# Substitutions in a minibinder against a GIY-YIG domain-containing protein

The target was a GIY-YIG domain-containing protein from a Limisphaerales bacterium.

Target sequence: MQNQFLFVARVFICGKLCVGCERNQKEGGMILYPIYRLVKDEIERVVEPRSGVYALIDPEGKVVYVGRSDTNLREELLKHLPEVEADPLIRKGAPQFFYFEHPSFVTEGYERQCILYHQFRPACNVEHPAKPFPYLKCPICLE

Starting minibinder: SIEAFRARLRQKIRQFRELREMLREARRRARRQRDGDSEEARRLRAELRQYAFYLRLFARELREGLRRFRALLRAQ

Predicted complex (target, then binder):
């Protein structure tokens, strides 16, 4: 997709800036909204330099990775820009968009990451989200 | 609402206190484990450092939440 107008029109199908993720909606999953282009200017415009949770999304609307930063989500997302991405699995997933949240508490960040991980089962996540506290349980798998 | 915000803060304070107690318990267990060079002992020490870091972070977040709650009350 090299045409910005065609891309924007596709993303605004229902009058909202949302990803075409009909497979996830069909399976009863949560709609990720809003999403943003995975580019430096967008990240710096909308993402605060504090803790947060995110999803990386490919051009077809598939969530390919779910992550968390306990300190600086802006810096975390900047490391996922295609031109600097170090993880070969994520490079192969070719994410072009992202979704993010800024939960107020680290335990909520973990819980949100777990919920997104289990909902989308992203191909680039080879392990379950890492716990901030050893005894904190994932709200989905209860482990 | 102010009631919903208060209830959420109370829940997080309870969660923090529980996690803090679990750190205290883990430290007691670590003191009973006196094989300082074992792989298990090194793993435990790393877990305790990580746990303490996240408790300090959570405590900072709670202080911020309380400050915001007090500001909401003053705005009423």

All structures and binding effects described here came from computation rather than measurement.

## Leucine 62 to isoleucine

Changing the binder's leucine 62 to isoleucine was predicted to weaken binding greatly. Leu62, in the second helix, had rested against the target's Phe105, and the mutant could not be placed reliably on the target. Isoleucine is equally hydrophobic but branches nearer the backbone, so shape probably mattered here. The starting design remained the baseline.

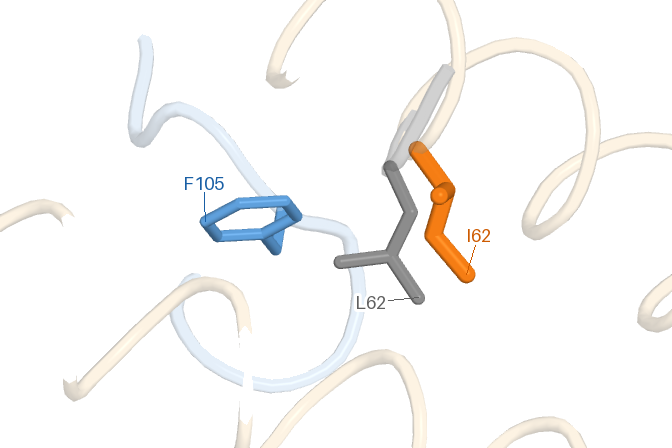
Leucine 62 to isoleucine beside the target's Phe105, with the old side chain gray, the new one orange and target residues blue. Throughout, dashed lines are the polar contacts of just the one model drawn; the text goes by what most predictions agree on, which may be fewer bonds.

## Phenylalanine 58 to leucine and glutamate 61 to tyrosine

The mutant combining phenylalanine 58 to leucine with glutamate 61 to tyrosine ranked far worse. In the second helix, Phe58 had covered the target's Phe105, Val106, Thr107 and Phe133, while Glu61 had met Phe105 and Val106 and hydrogen-bonded to the Val106 backbone. No dependable binding mode emerged, and this pair alone could not show which substitution was responsible.

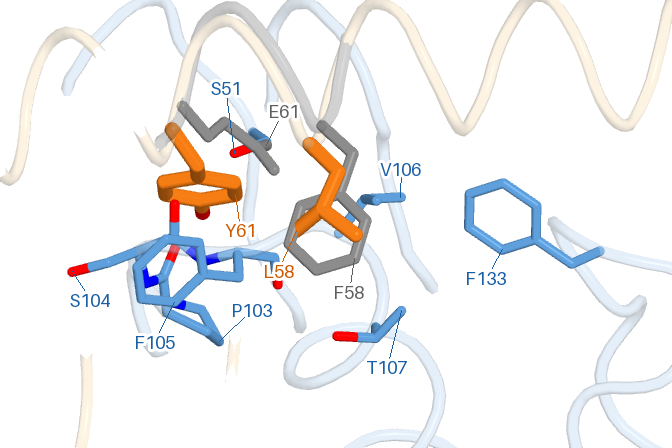
Phenylalanine 58 to leucine and glutamate 61 to tyrosine, overlaid on the earlier pose near the target's Phe105, Val106, Thr107 and Phe133.

## Glutamate 18 to glutamine and leucine 19 to glycine

Together, glutamate 18 to glutamine and leucine 19 to glycine were expected to enhance affinity. Both lay in the first helix. Glu18 had lacked a stable contact, whereas neutral Gln18 settled against the target's Tyr135. Leu19 had leaned on the target's Phe133, but Gly19 only grazed Phe133 and Tyr135.

Elsewhere, the binder's Leu9 reached the target's Phe105, and Glu111 on the target gained a salt bridge from Lys12 and a hydrogen bond from Gln15. The binder's Tyr54 lost its hydrogen bond to Asp70, and Phe58 lost touch with Phe133. Removing bulk and charge may have let the helix reseat, though neither substitution could be credited alone. This mutant became the baseline.

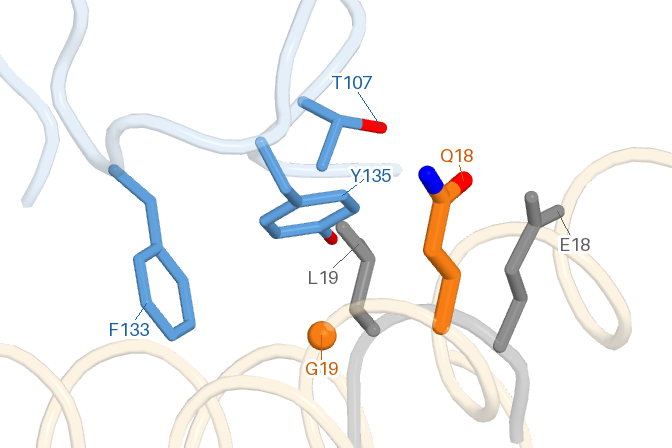
Glutamate 18 to glutamine and leucine 19 to glycine near the target's Thr107, Phe133 and Tyr135.

## Glycine 36 to proline

Switching glycine 36 to proline was predicted to weaken binding. Neither residue made a lasting target contact from this binder loop, although the binder's Gln15 stopped packing on the target's Tyr135. Proline restricts the backbone and might have shifted the helices, but the contacts offered no direct explanation.

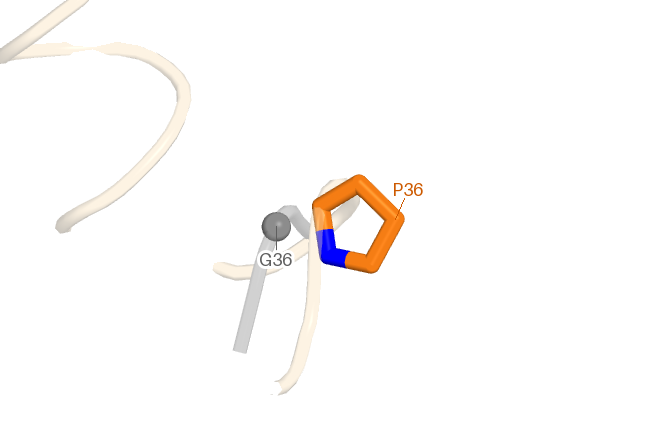
Glycine 36 to proline, with no target residue near enough to show.

## Tyrosine 54 to leucine and leucine 55 to glutamine

With tyrosine 54 to leucine and leucine 55 to glutamine, the design ranked worse. Tyr54, in the second helix, had spanned the target's Asp70, Val106, Thr107, Pro132, Phe133 and Leu136. The smaller Leu54 kept only Asp70, Pro132 and Phe133. Polar Gln55 merely brushed Phe133, where Leu55 had packed, and the binder's Gln15 left Tyr135. Reduced nonpolar coverage was a plausible cause, though either substitution could have contributed.

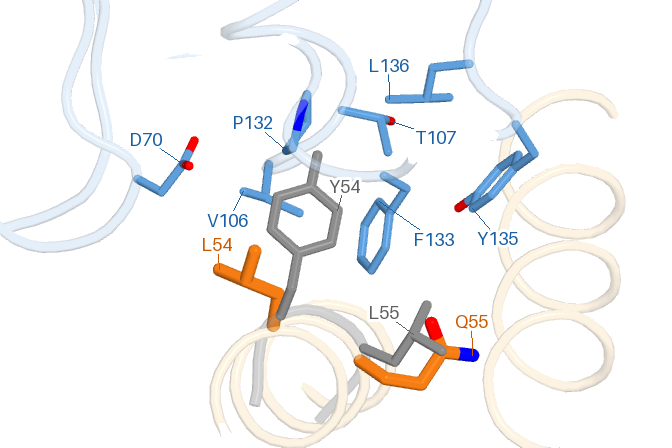
Tyrosine 54 to leucine and leucine 55 to glutamine among the target's Asp70, Val106, Pro132, Phe133 and Leu136.

## Lysine 12 to glycine and glutamate 61 to glutamine

Pairing lysine 12 to glycine with glutamate 61 to glutamine was expected to reduce affinity sharply. From the first helix, Lys12 had lain against the target's Phe105 and Glu108 and formed a salt bridge with Glu111. Glycine retained none of this. Gln61 kept the Phe105 contact and the Val106 backbone bond, gave up packing on Val106, and added a hydrogen bond to the target's Ser51.

The binder's Arg8 traded Phe105 for a hydrogen bond to Ser104, Leu57 reached Asp70, Phe58 regained Phe133, and Gln15 lost Glu111 and Tyr135. The new contacts apparently did not offset the losses.

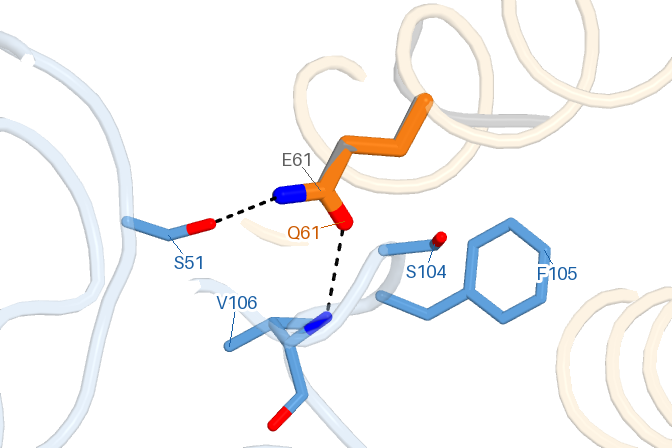
Glutamate 61 to glutamine near the target's Ser51, Ser104, Phe105 and Val106, with the old binder overlaid on the new pose.

## Phenylalanine 53 to glutamate and phenylalanine 58 to aspartate

A much worse ranking followed phenylalanine 53 to glutamate with phenylalanine 58 to aspartate. Phe53 had only skimmed the target's Thr71, but Phe58 had sat on Phe105, Val106 and Thr107. The mutant's placement was uncertain. Burying an acid against that largely nonpolar patch was probably costly, although its effect was not isolated.

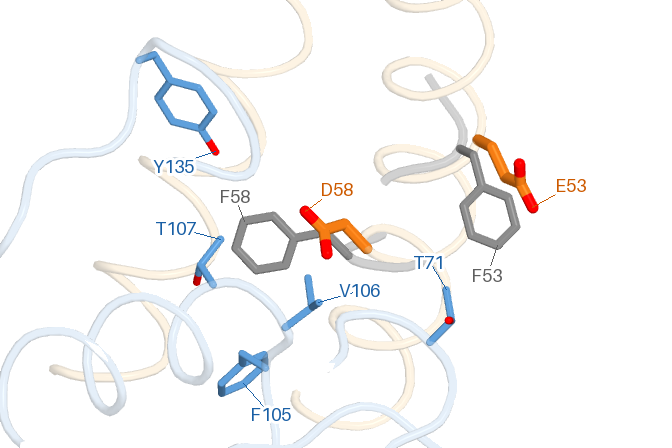
Phenylalanine 53 to glutamate and phenylalanine 58 to aspartate, superimposed on the earlier pose near the target's Thr71, Phe105, Val106 and Thr107.

## Phenylalanine 58 to leucine

On its own, phenylalanine 58 to leucine was predicted to weaken binding substantially. Leu58 still touched the target's Phe105, Val106 and Thr107, so the identity of its partners did not explain the drop. A broad aromatic ring may have filled this site better than a smaller aliphatic group.

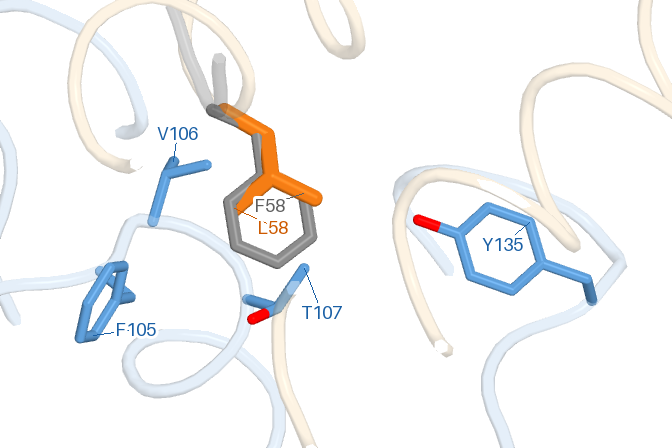
Phenylalanine 58 to leucine beside the target's Phe105, Val106 and Thr107.

## Phenylalanine 16 to methionine and glutamine 18 to glutamate

The mutant carrying phenylalanine 16 to methionine and glutamine 18 to glutamate ranked far below the baseline. Met16, in the first helix, lost the faint contact Phe16 had made with the target's Tyr135, while Glu18 packed on Tyr135 as Gln18 had. The binder's Lys12 gained a hydrogen bond to Thr107, and Phe58 slipped off Val106. These modest shifts hardly accounted for so large a decline, and the restored charge could not be blamed separately.

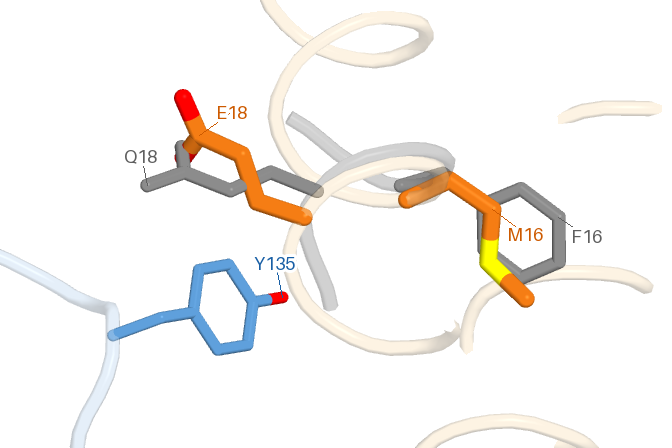
Phenylalanine 16 to methionine and glutamine 18 to glutamate near the target's Tyr135.

## Arginine 8 to glutamine and lysine 12 to phenylalanine

Affinity was expected to fall steeply with arginine 8 to glutamine and lysine 12 to phenylalanine. Both original residues had packed on the target's Phe105, with Arg8 forming a salt bridge to Glu108 and Lys12 to Glu111. No convincing complex was found, perhaps because neither replacement could complement those negative charges.

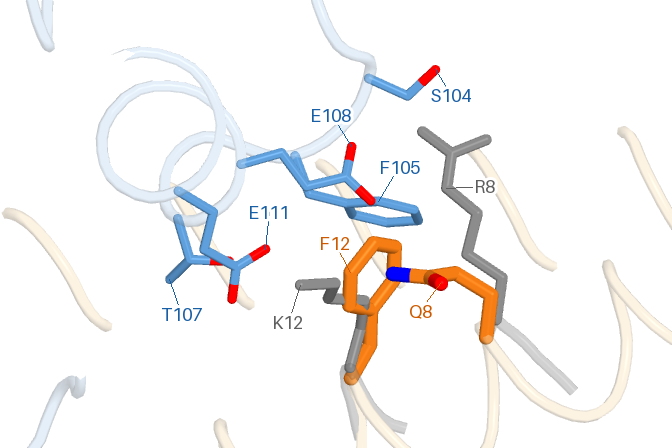
Arginine 8 to glutamine and lysine 12 to phenylalanine, laid over the earlier pose near the target's Phe105, Glu108 and Glu111.

## Tyrosine 54 to glutamate

Converting tyrosine 54 to glutamate was predicted to weaken binding severely. The ring had bridged the target's Asp70, Val106, Thr107 and the loop around Phe133, and without it the binder had no well-defined position. Glutamate likely suited neither the hydrophobic surface nor the like charge of Asp70.

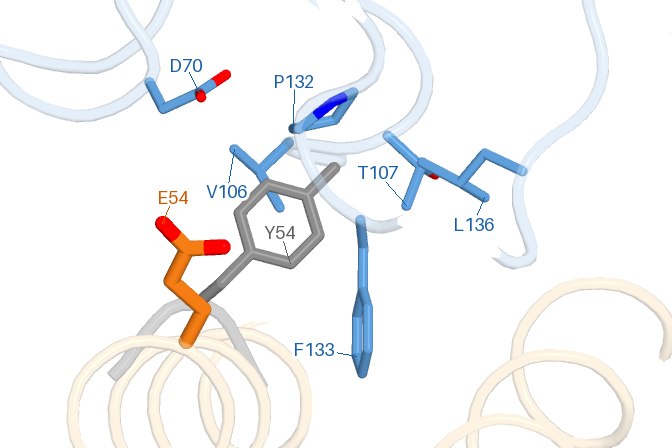
Tyrosine 54 to glutamate, overlaid on the earlier pose among the target's Asp70, Val106, Pro132, Phe133 and Leu136.

## Lysine 12 to alanine

The single substitution of lysine 12 to alanine ranked far worse. Ala12 still touched the target's Phe105 but lost Glu108 and the Glu111 salt bridge. The binder's Arg8, Gln15 and Met22 also lost packing on Phe105, Tyr135 and Phe133, respectively, while Phe58 regained Phe133 and Glu61 bonded to Ser51. Because alanine favors helices, the missing reach and charge seemed a likelier cause than helix instability.

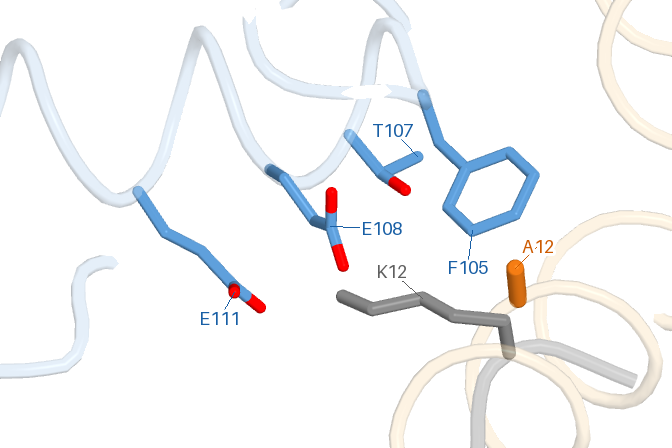
Lysine 12 to alanine near the target's Phe105, Glu108 and Glu111.

## Leucine 23 to valine

Shortening leucine 23 to valine was expected to reduce affinity greatly. Leu23, in the first helix, had made only glancing contact with the target's Phe133, yet the mutant could not be docked with confidence. That contact explained little; valine may instead have disturbed the binder's own helix or packing.

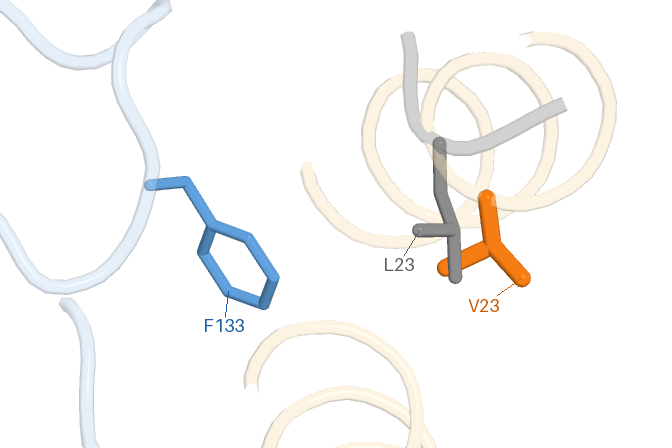
Leucine 23 to valine near the target's Phe133.

## Glutamate 61 to tyrosine

Taken alone, glutamate 61 to tyrosine ranked much worse. Glu61 had packed on the target's Phe105 and Val106 and bonded to the Val106 backbone, whereas the mutant lacked a reliable pose. The bulky ring probably could not fit while preserving that bond.

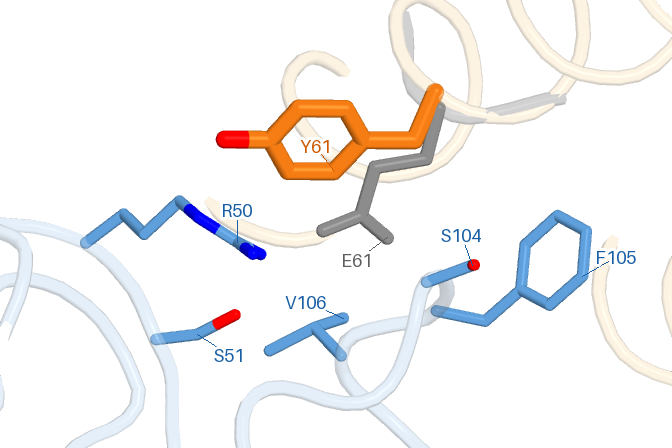
Glutamate 61 to tyrosine, superimposed on the earlier pose near the target's Ser51, Ser104, Phe105 and Val106.

## Glutamate 61 to aspartate

Trimming glutamate 61 to aspartate was predicted to strengthen binding. Asp61 preserved the hydrogen bond to the target's Val106 backbone and packed on Ser104 and Phe105 instead of Phe105 and Val106. The binder's Leu57 moved from Val106 to Asp70, and Gln15 lost a contact with Leu136. The shorter, less flexible acid may have made the same bond with a snugger fit. This mutant became the new baseline.

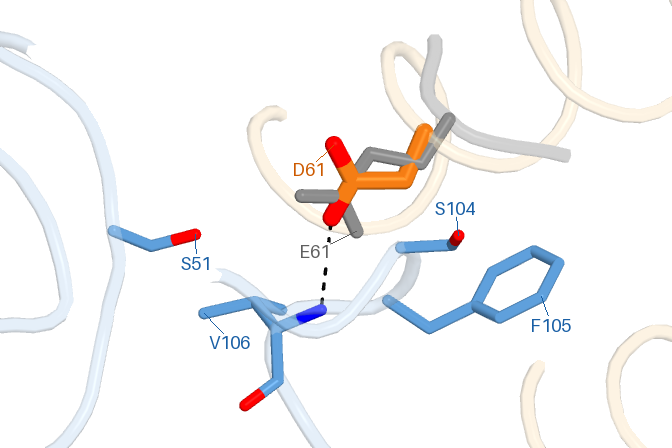
Glutamate 61 to aspartate beside the target's Ser104, Phe105 and Val106.

## Lysine 12 to alanine and tyrosine 54 to glutamate

Combining lysine 12 to alanine with tyrosine 54 to glutamate was expected to reduce affinity drastically. Lys12 had formed salt bridges with the target's Glu108 and Glu111, and Tyr54 had covered the surface from Asp70 to Phe133 and Leu136. No trustworthy arrangement remained, consistent with each substitution's earlier result.

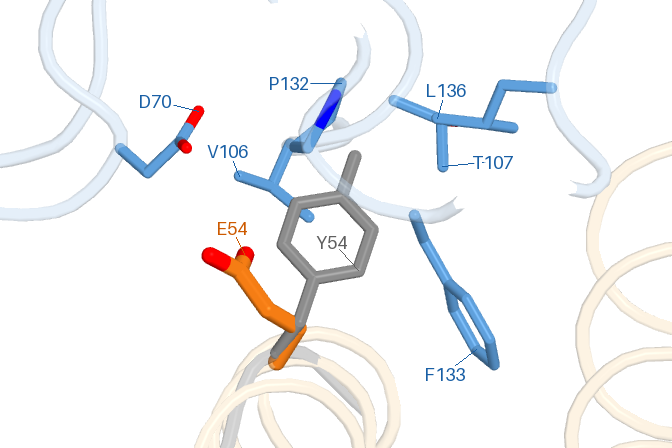
Tyrosine 54 to glutamate, laid over the earlier pose near the target's Asp70, Val106, Phe133 and Leu136.

## The final design

The best design carried glutamate 18 to glutamine, leucine 19 to glycine and glutamate 61 to aspartate. It ranked far better than the start, and its interface was predicted with confidence.

Final minibinder: SIEAFRARLRQKIRQFRQGREMLREARRRARRQRDGDSEEARRLRAELRQYAFYLRLFARDLREGLRRFRALLRAQ

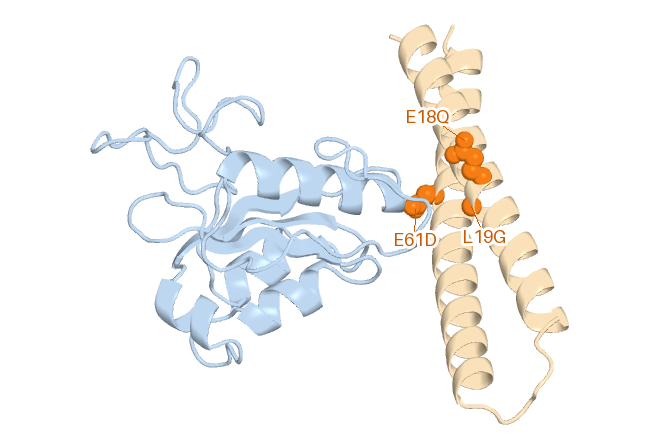
The final complex, with the target pale blue, the binder pale orange and side chains that differ from the start as orange spheres.

## What this target wants from a binder

The predictions favored aromatic rings at binder positions 54 and 58, covering the target's Val106 and Thr107 and extending to Phe133 and Phe105, respectively. Leucine was preferred to isoleucine at 62, against Phe105. Long, positive side chains at 8 and 12 matched the target's Glu108 and Glu111, with the clearest evidence for Lys12. At 61, a short acid bonding to the Val106 backbone did best. Gln18 and Gly19 were favored as a pair near the target's Tyr135, alongside the hydrogen bonds from the binder's Gln15 to Thr107 and Glu111.

The predictions argued against shrinking either ring or replacing it with an acid, removing the charge at 12, or placing a bulky ring at 61. They also disfavored valine at 23 and proline at 36, so even positions with little or no target contact called for care.